# Shaping a minibinder against YlbF

The target is the cell fate regulator YlbF from Alicyclobacillus.

Target sequence: MNSPKPVDMVELLSLTEELADAILESDEVKAYQEAEAKLQNNPKARKLLQQFQDLTEQIAELQARGVPAIHMANMLKTLESVKQELDSEPEAVLLQKSAENVENLLEQIGKQMARPLTEPYTFKKD

Starting binder sequence: MNKEELEKILAIISALFFLILLYIFKKISKRNGSDDSTKRFFLPRLERVAEKMLEEFKEALNSR

This is the structural model for those sequences.
């Protein structure tokens, strides 16, 4: 089909790196990096986050194998206790929230990169 | 644009997006000096984003 100009892969990769650098300078990524740095100074919060993630992954694996919740009762009780402690540690809460914000930013960027191909054409004059 | 051209373009966009994710992960790991913390708490979220985007791209192809 008619392509007005050929794709220059070197230029495309350069623009992609510029976009990635811009993302790294966003408020969302900066907030995450600050939260990660603060977490290094709170070993209790760091251990709680590790425990929470480890238990969550273990429970998800057992659920995927079809293990009923009643057979995981002690793990679920421990997870709830860890979550309650985690919610009272500001550095841990901040890390999870800032990571979620970066996740949402990246999802929006991915959708925008593909938008001309995944949405119907509109009548806007451009 | 036919379906074959759309698939090629989406594959290129997917590859560029995954390169962005990898680049961001590497830069954040180096900036904080705590590669273990970024691998532990941030990498799974990047993997989740990558999976969501791949699924959305597949859905877009099937709807055309």
């Amino acid at each position: 089909m008619n392509s007005p100009k050929p794709v220059d892969m070197v230029e495309l990769l350069s623009l992609t790196e510029e976009l990635a650098d811009a993302i790294l300078e966003s408020d969302e990524v900066k907030a995450y990096q600050e939260a990660e740095a603060k977490l290094q100074n709170n070993p209790k919060a760091r251990k709680l986050l590790q425990q929470f993630q480890d238990l969550t992954e273990q429970i998800a694996e057992l659920q995927a194998r079809g293990v009923p919740a009643i057979h995981m009762a002690n793990m679920l009780k421990t997870l709830e206790s860890v979550k309650q402690e985690l919610d009272s540690e500001p550095e841990a809460v901040l890390l999870q929230k800032s990571a979620e914000n970066v996740e949402n930013l990246l999802e929006q960027i991915g959708k925008q990169m593909a938008r001309p191909l995944t949405e119907p054409y509109t009548f806007k004059k451009d | 644009m036919n379906k074959e051209e759309l698939e090629k373009i989406l594959a290129i966009i997917s590859a560029l997006f995954f390169l962005i994710l990898l680049y961001i992960f590497k830069k954040i790991s180096k900036r904080n000096g705590s590669d273990d913390s970024t691998k532990r708490f941030f990498l799974p979220r990047l993997e989740r984003v990558a999976e969501k985007m791949l699924e959305e791209f597949k859905e877009a192809l099937n709807s055309r």

Every structure and binding effect described here is computed rather than measured.

## Contacts along both binder helices

Q: The first mutant changes binder leucine 10 to glutamine, isoleucine 13 to methionine, phenylalanine 41 to isoleucine and arginine 64 to methionine. Phe41 touches target Leu39, Leu49, Gln50 and Leu95, while the others gather around target Leu117. Is predicted binding compromised?

A: Yes, so the starting design remains the parent sequence. Ile41 retains only target Leu49, Met13 retains only target Met113, and Met64 lacks the arginine's hydrogen bonds. Thinner packing is a likely cause.

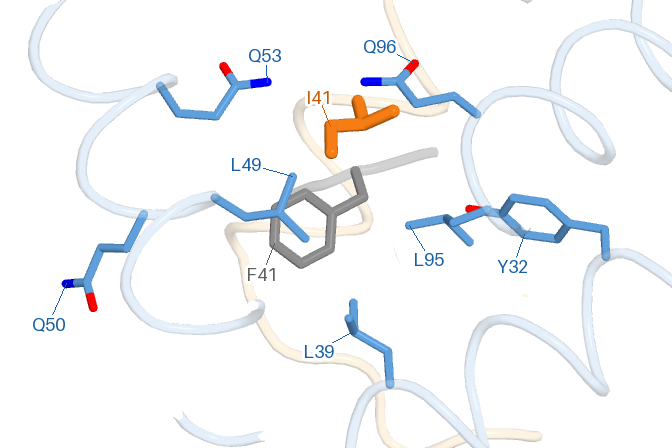
Phenylalanine 41 to isoleucine, with the old side chain gray, the new one orange, and target residues including Leu39, Leu49 and Leu95 blue. Only one of the repeated predictions is pictured each time, with dashes for its possible hydrogen bonds; the discussion ignores those that don't recur across predictions.

Q: Binder Leu16 rests on target Leu12, and Lys27 on target Leu24. How does predicted binding shift, if at all, with leucine 16 to tyrosine and lysine 27 to glutamate?

A: It shifts downward. Both positions keep their partners, so the contacts leave the drop unexplained.

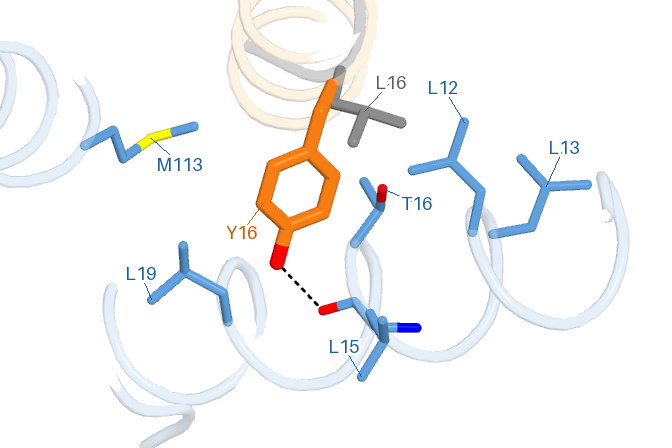
Leucine 16 to tyrosine beside target Leu12, Thr16 and Met113.

Q: Binder Leu19 grazes target Leu13, and Asp36 forms a salt bridge with target Arg46. What do leucine 19 to arginine and aspartate 36 to proline do to predicted affinity?

A: They raise it, and both are carried forward. Arg19 settles against target Leu13, while Pro36 has no lasting partner. Arginine may suit the nearby acidic surface, and proline may steady the start of the second helix.

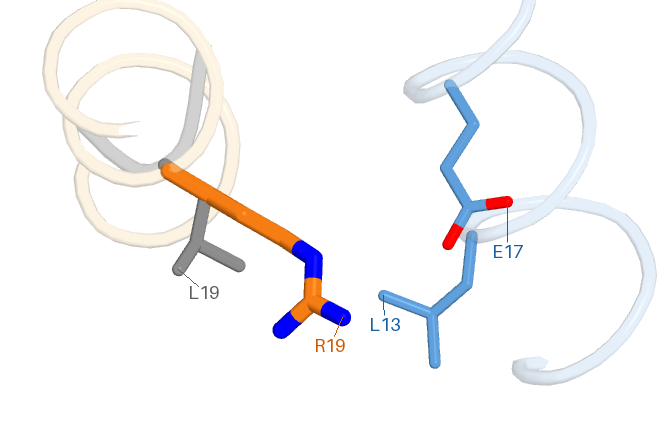
Leucine 19 to arginine beside target Leu13 and Glu17.

Q: Binder Arg40 pairs with target Asp54 and Glu57, and Phe42 touches target Tyr32 and Val102. Up, down or flat: where does modelled binding go with arginine 40 to methionine and phenylalanine 42 to leucine?

A: Up, and this becomes the parent sequence. Leu42 keeps both partners, Met40 lies against target Phe52, Lys83 and Leu86, and Pro36 now reaches target Leu49 and Gln53. This end of the helix seems to resettle with more nonpolar contact.

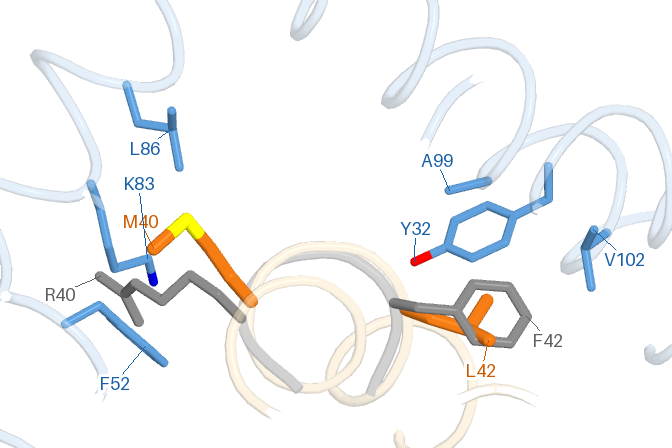
Arginine 40 to methionine and phenylalanine 42 to leucine near target Tyr32, Phe52 and Leu86, with the old binder overlaid on the new pose.

## The hydrophobic core and its borders

Q: Binder Leu16 touches target Leu12, Ile24 target Ile23 and Leu24, and Glu56 target Lys111, while Arg31 skims target Gln33. Is changing leucine 16 to threonine, isoleucine 24 to alanine, arginine 31 to glutamate and glutamate 56 to valine neutral?

A: No, it is predicted to be highly detrimental. Thr16 finds target Thr16 and Met113, but the other three make little or no contact. Alanine is probably too short to cover its hydrophobic patch, though the blame may be shared.

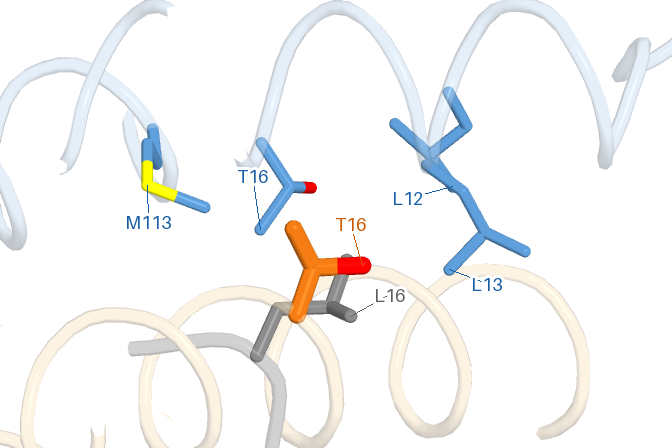
Leucine 16 to threonine beside target Leu12, Thr16 and Met113.

Q: Binder Leu46 brushes target Leu106, and Val49 meets target Glu103, Leu106 and Glu107. What is the consequence of leucine 46 to glycine with valine 49 to isoleucine?

A: Greatly reduced predicted binding. Gly46 has no stable partner, and Ile49 loses target Glu107. These small contact changes hardly explain the fall, but flexible glycine may destabilize the helix.

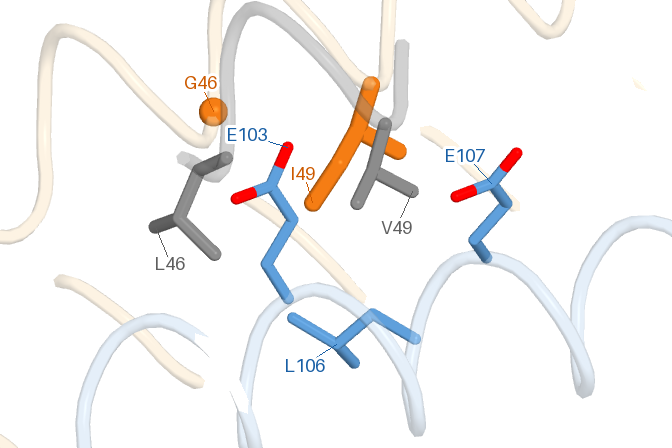
Valine 49 to isoleucine and leucine 46 to glycine near target Glu103, Leu106 and Glu107.

Q: Binder Phe17 covers target Ile109, Gly110 and Met113, and Arg48 forms a salt bridge with target Glu103. Do phenylalanine 17 to asparagine and arginine 48 to phenylalanine compromise predicted binding?

A: Yes, severely. Asn17 scarcely reaches target Met113, and Phe48 touches target Glu103 without pairing charges. A small polar residue probably cannot fill the space the ring occupies over the target's glycine.

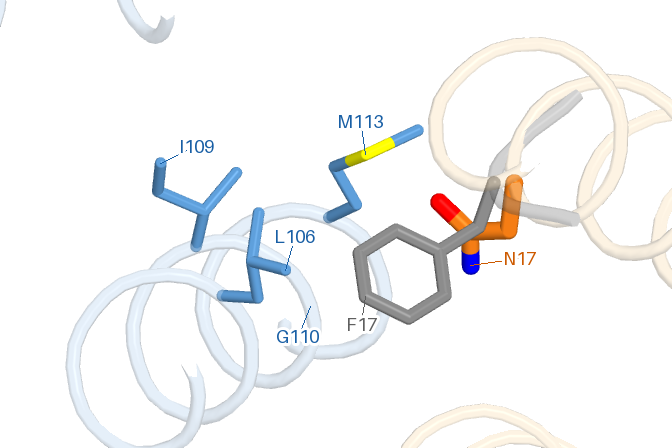
Phenylalanine 17 to asparagine beside target Ile109, Gly110 and Met113.

Q: Binder Tyr23 hydrogen-bonds to target Asp21, and Ser37 to target Glu36 and Gln40. Met40 touches target Phe52, Lys83 and Leu86, and Met53 target Gly110. How does predicted binding shift with tyrosine 23 to arginine, serine 37 to valine, methionine 40 to arginine and methionine 53 to phenylalanine?

A: It shifts upward, and all four enter the parent sequence. Arg23 forms salt bridges with target Glu17 and Asp21, and Arg40 with target Asp87, a different partner from before. Val37 rests on target Glu36 and Leu49, and Phe53 on target Gly110. Better charge matching may contribute, although no substitution is isolated.

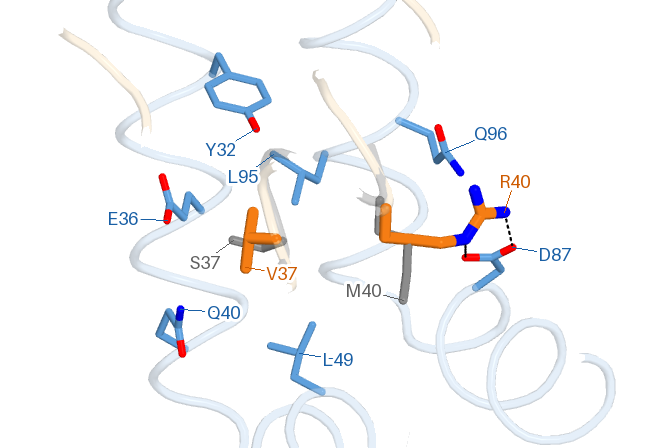
Serine 37 to valine and methionine 40 to arginine near target Glu36, Leu49 and Asp87.

Q: Binder Ile12 skims target Met9 and Leu12, Ile28 and Leu42 share target Tyr32, and Arg45 pairs with target Glu103. What do isoleucine 12 to tyrosine, isoleucine 28 to arginine, leucine 42 to tyrosine and arginine 45 to methionine do to computed affinity?

A: They lower it sharply. Tyr12 gains packing, Arg28 pairs with target Glu36, and Tyr42 adds a backbone hydrogen bond with target Tyr32. These gains may not offset the lost nonpolar contact at binder position 28 and the salt bridges lost at 19, 30 and 45.

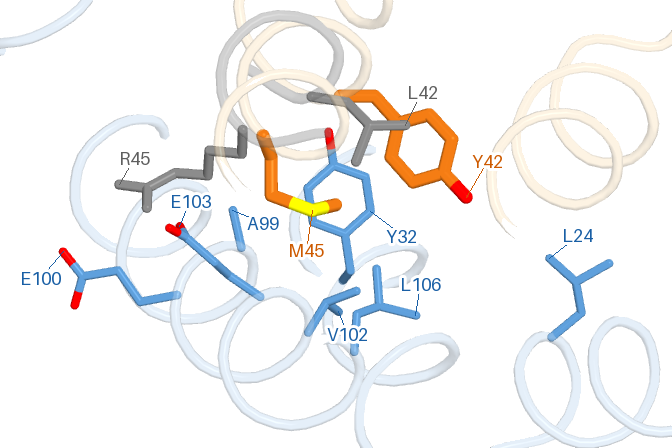
Arginine 45 to methionine and leucine 42 to tyrosine near target Tyr32, Val102 and Glu103.

Q: Binder Phe17 lies over target Gly110, Ile28 and Leu42 touch target Tyr32, and Lys39 hydrogen-bonds to target Gln53 and Thr56. Is predicted binding up, down or flat with phenylalanine 17 to asparagine, isoleucine 28 to asparagine, lysine 39 to glutamate and leucine 42 to valine?

A: Far down. The mutant cannot be placed reliably on the target, so its contacts are unknown. Shrinking three hydrophobic side chains at once is a plausible cause.

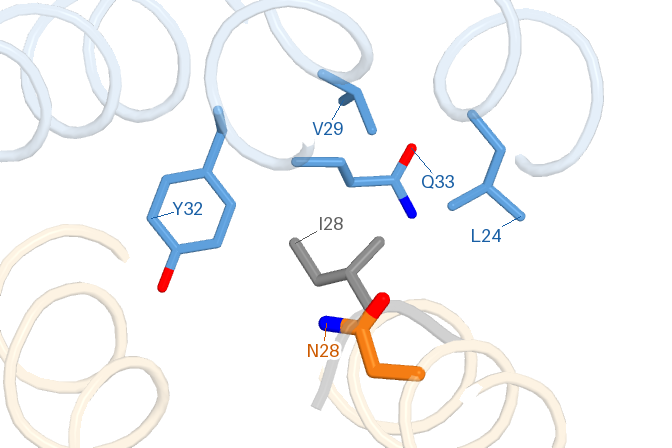
Isoleucine 28 to asparagine near target Val29 and Tyr32, with the mutant overlaid on the earlier design's pose.

## The charged rim

Q: Binder Arg45 and Arg48 both form salt bridges with target Glu103. Is arginine 45 to glutamine with arginine 48 to histidine a neutral change?

A: Yes, it is predicted to be roughly neutral, and the parent sequence stays. Gln45 preserves the packing against target Ala99, Glu100 and Glu103, and His48 hydrogen-bonds to that last glutamate. Polar contact apparently suffices here.

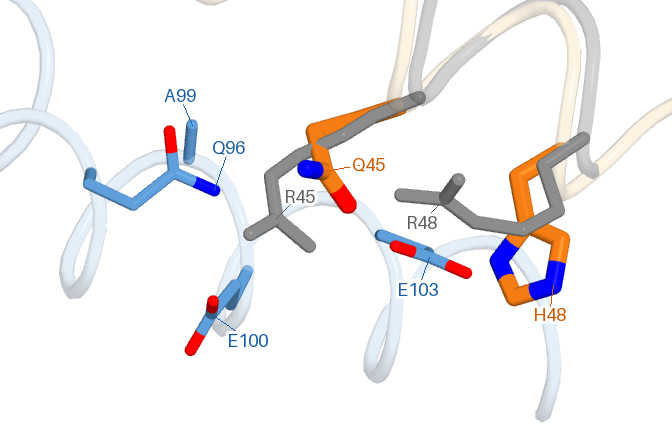
Arginine 45 to glutamine and arginine 48 to histidine near target Ala99, Glu100 and Glu103.

Q: Binder Arg19 pairs with target Glu17, while Lys27 touches target Leu24, Leu42 target Tyr32, and Val49 target Glu103 and Leu106. What follows from arginine 19 to phenylalanine, lysine 27 to proline, leucine 42 to phenylalanine and valine 49 to threonine?

A: Reduced predicted binding. Phe19 touches target Thr16 and Glu17 without a salt bridge, Phe42 adds target Val102, and Thr49 keeps only target Leu106. The lost charge pair may matter, and Pro27 may strain its helix despite a new backbone hydrogen bond with target Gln33.

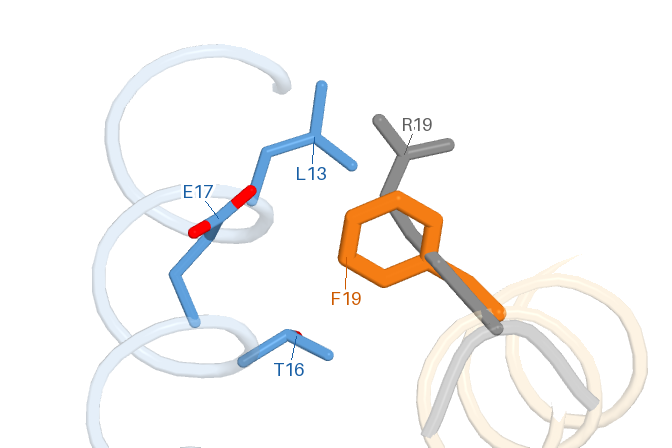
Arginine 19 to phenylalanine beside target Leu13, Thr16 and Glu17.

Q: Binder Arg40 pairs with target Asp87, and Arg48 with target Glu103. Do arginine 40 to methionine and arginine 48 to threonine compromise predicted binding?

A: No, the mutant about matches the parent sequence, which is retained. Both salt bridges go, but Met40 adds target Leu86 and Thr48 still touches target Glu103. Packing seems able to replace charge pairing at position 40.

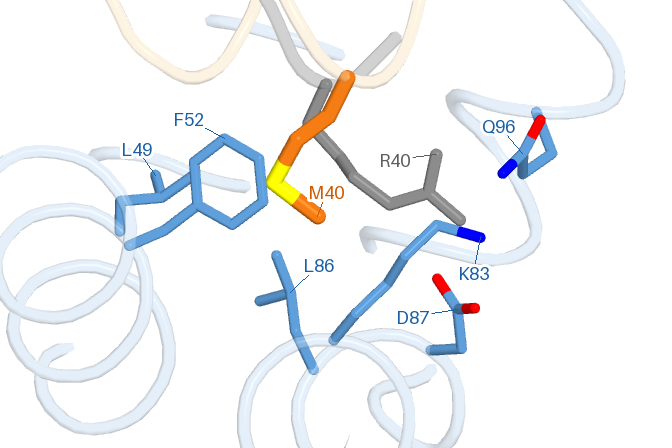
Arginine 40 to methionine beside target Phe52, Leu86 and Asp87.

Q: Binder Val37 sits against target Glu36 and Leu49, and Arg48 pairs with target Glu103. How does modelled binding shift with valine 37 to aspartate and arginine 48 to alanine?

A: It shifts downward. Asp37 bonds with target Arg46 and Gln40 but leaves Leu49, and Ala48 hardly reaches its partner. Since position 48 tolerates histidine and threonine in other mutants, the aspartate beside target Glu36 is the likelier cause.

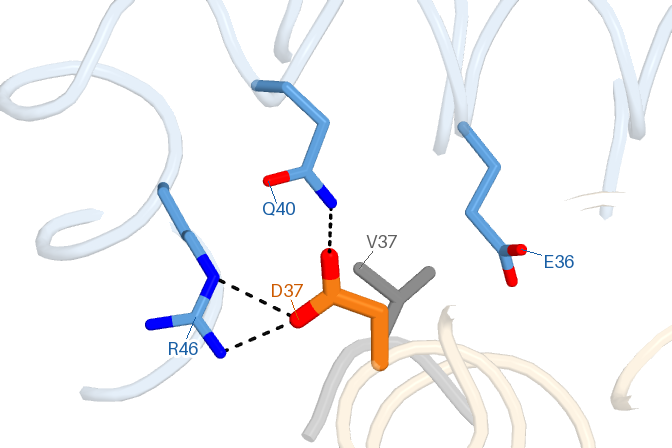
Valine 37 to aspartate near target Glu36, Gln40 and Arg46, with the old binder overlaid on the new pose.

## Chain ends and helix faces

Q: Binder Met1 and Arg64 have no lasting target contacts in the parent sequence. What do methionine 1 to asparagine and arginine 64 to leucine do to expected affinity?

A: They leave it about unchanged and are not kept. Neither new residue engages the target, which probably explains the tolerance.

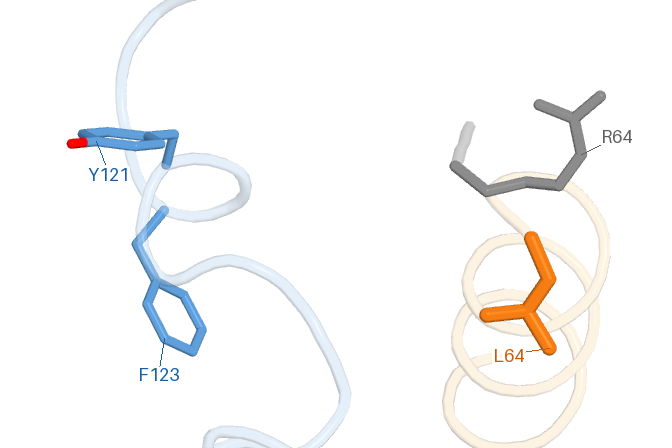
Arginine 64 to leucine with target Tyr121 and Phe123.

Q: Binder Arg23 pairs with target Glu17 and Asp21, and Lys30 with target Glu36. Glu56 touches target Lys111, and Arg64 is free. Is predicted binding up, down or flat with arginine 23 to tyrosine, lysine 30 to glutamate, glutamate 56 to aspartate and arginine 64 to asparagine?

A: Essentially flat, so the parent sequence stands. Tyr23 hydrogen-bonds to target Asp21 and touches Ala20 and Leu24, while the other three make little or no contact. A new salt bridge from binder Arg31 to target Glu25 may help offset those lost.

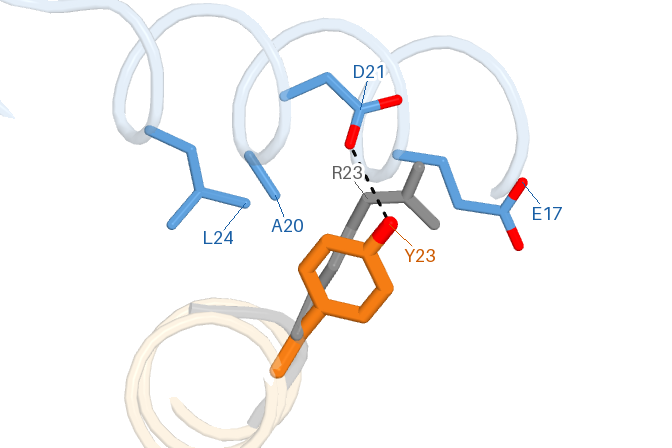
Arginine 23 to tyrosine beside target Glu17, Asp21 and Leu24.

Q: Binder Phe41 nestles among target Leu39, Leu86, Ala92, Leu95 and Gln96, and Glu56 touches target Lys111. Is phenylalanine 41 to methionine with glutamate 56 to aspartate neutral?

A: No, it is predicted to be detrimental. Met41 trades target Leu39, Leu86 and Ala92 for Leu49 and Ala99, and Asp56 only grazes target Lys111. Asp56 also appears in the preceding neutral mutant, so suspicion falls on the missing ring.

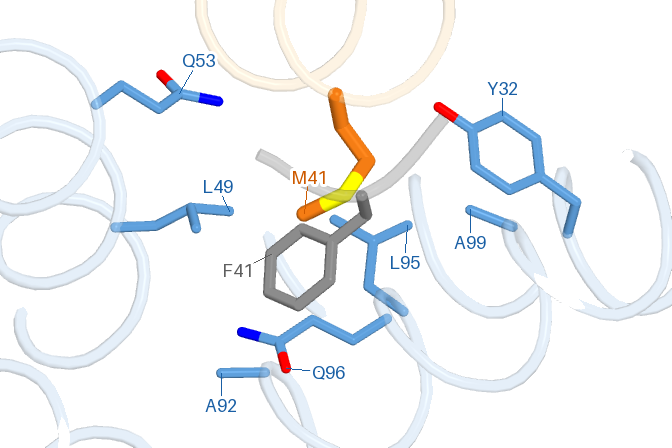
Phenylalanine 41 to methionine among target Leu49, Ala92, Leu95 and Gln96.

## The whole interface

The best design is predicted to bind far better than the start, with a confidently modelled interface. It carries leucine 19 to arginine, tyrosine 23 to arginine, aspartate 36 to proline, serine 37 to valine, phenylalanine 42 to leucine and methionine 53 to phenylalanine.

Final binder sequence: MNKEELEKILAIISALFFRILLRIFKKISKRNGSDPVTKRFLLPRLERVAEKFLEEFKEALNSR

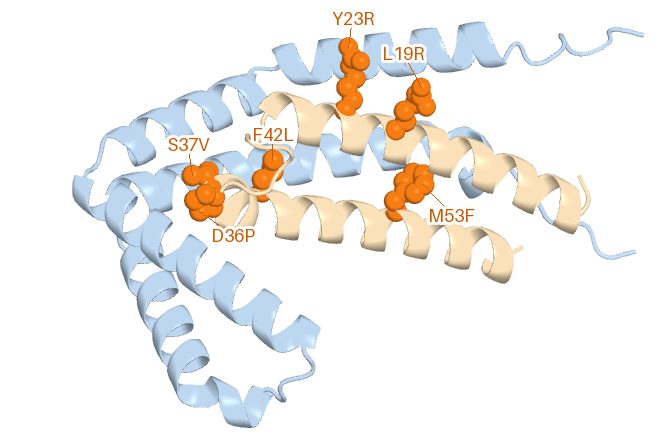
The final complex, with the target pale blue, the binder pale orange and side chains that differ from the start as orange spheres.

Because substitutions come in groups, each position's role is an inference. The predictions favor a hydrophobic core, with binder Phe17 over target Gly110 and Met113, and Phe41 among target Leu39, Leu86 and Leu95. Aliphatic side chains complete it: Ile24 against target Ile23 and Leu24, Ile28 and Leu42 against target Tyr32, and Pro36 and Val37 against target Leu49.

At the rim, they favor arginine at binder position 19, facing target Glu17. They accept arginine or tyrosine at binder position 23, arginine or methionine at 40, and uncharged polar residues at 45 and 48. They disfavor smaller or polar replacements in the core, aspartate at 37, and helix breakers such as glycine at 46 or proline at 27.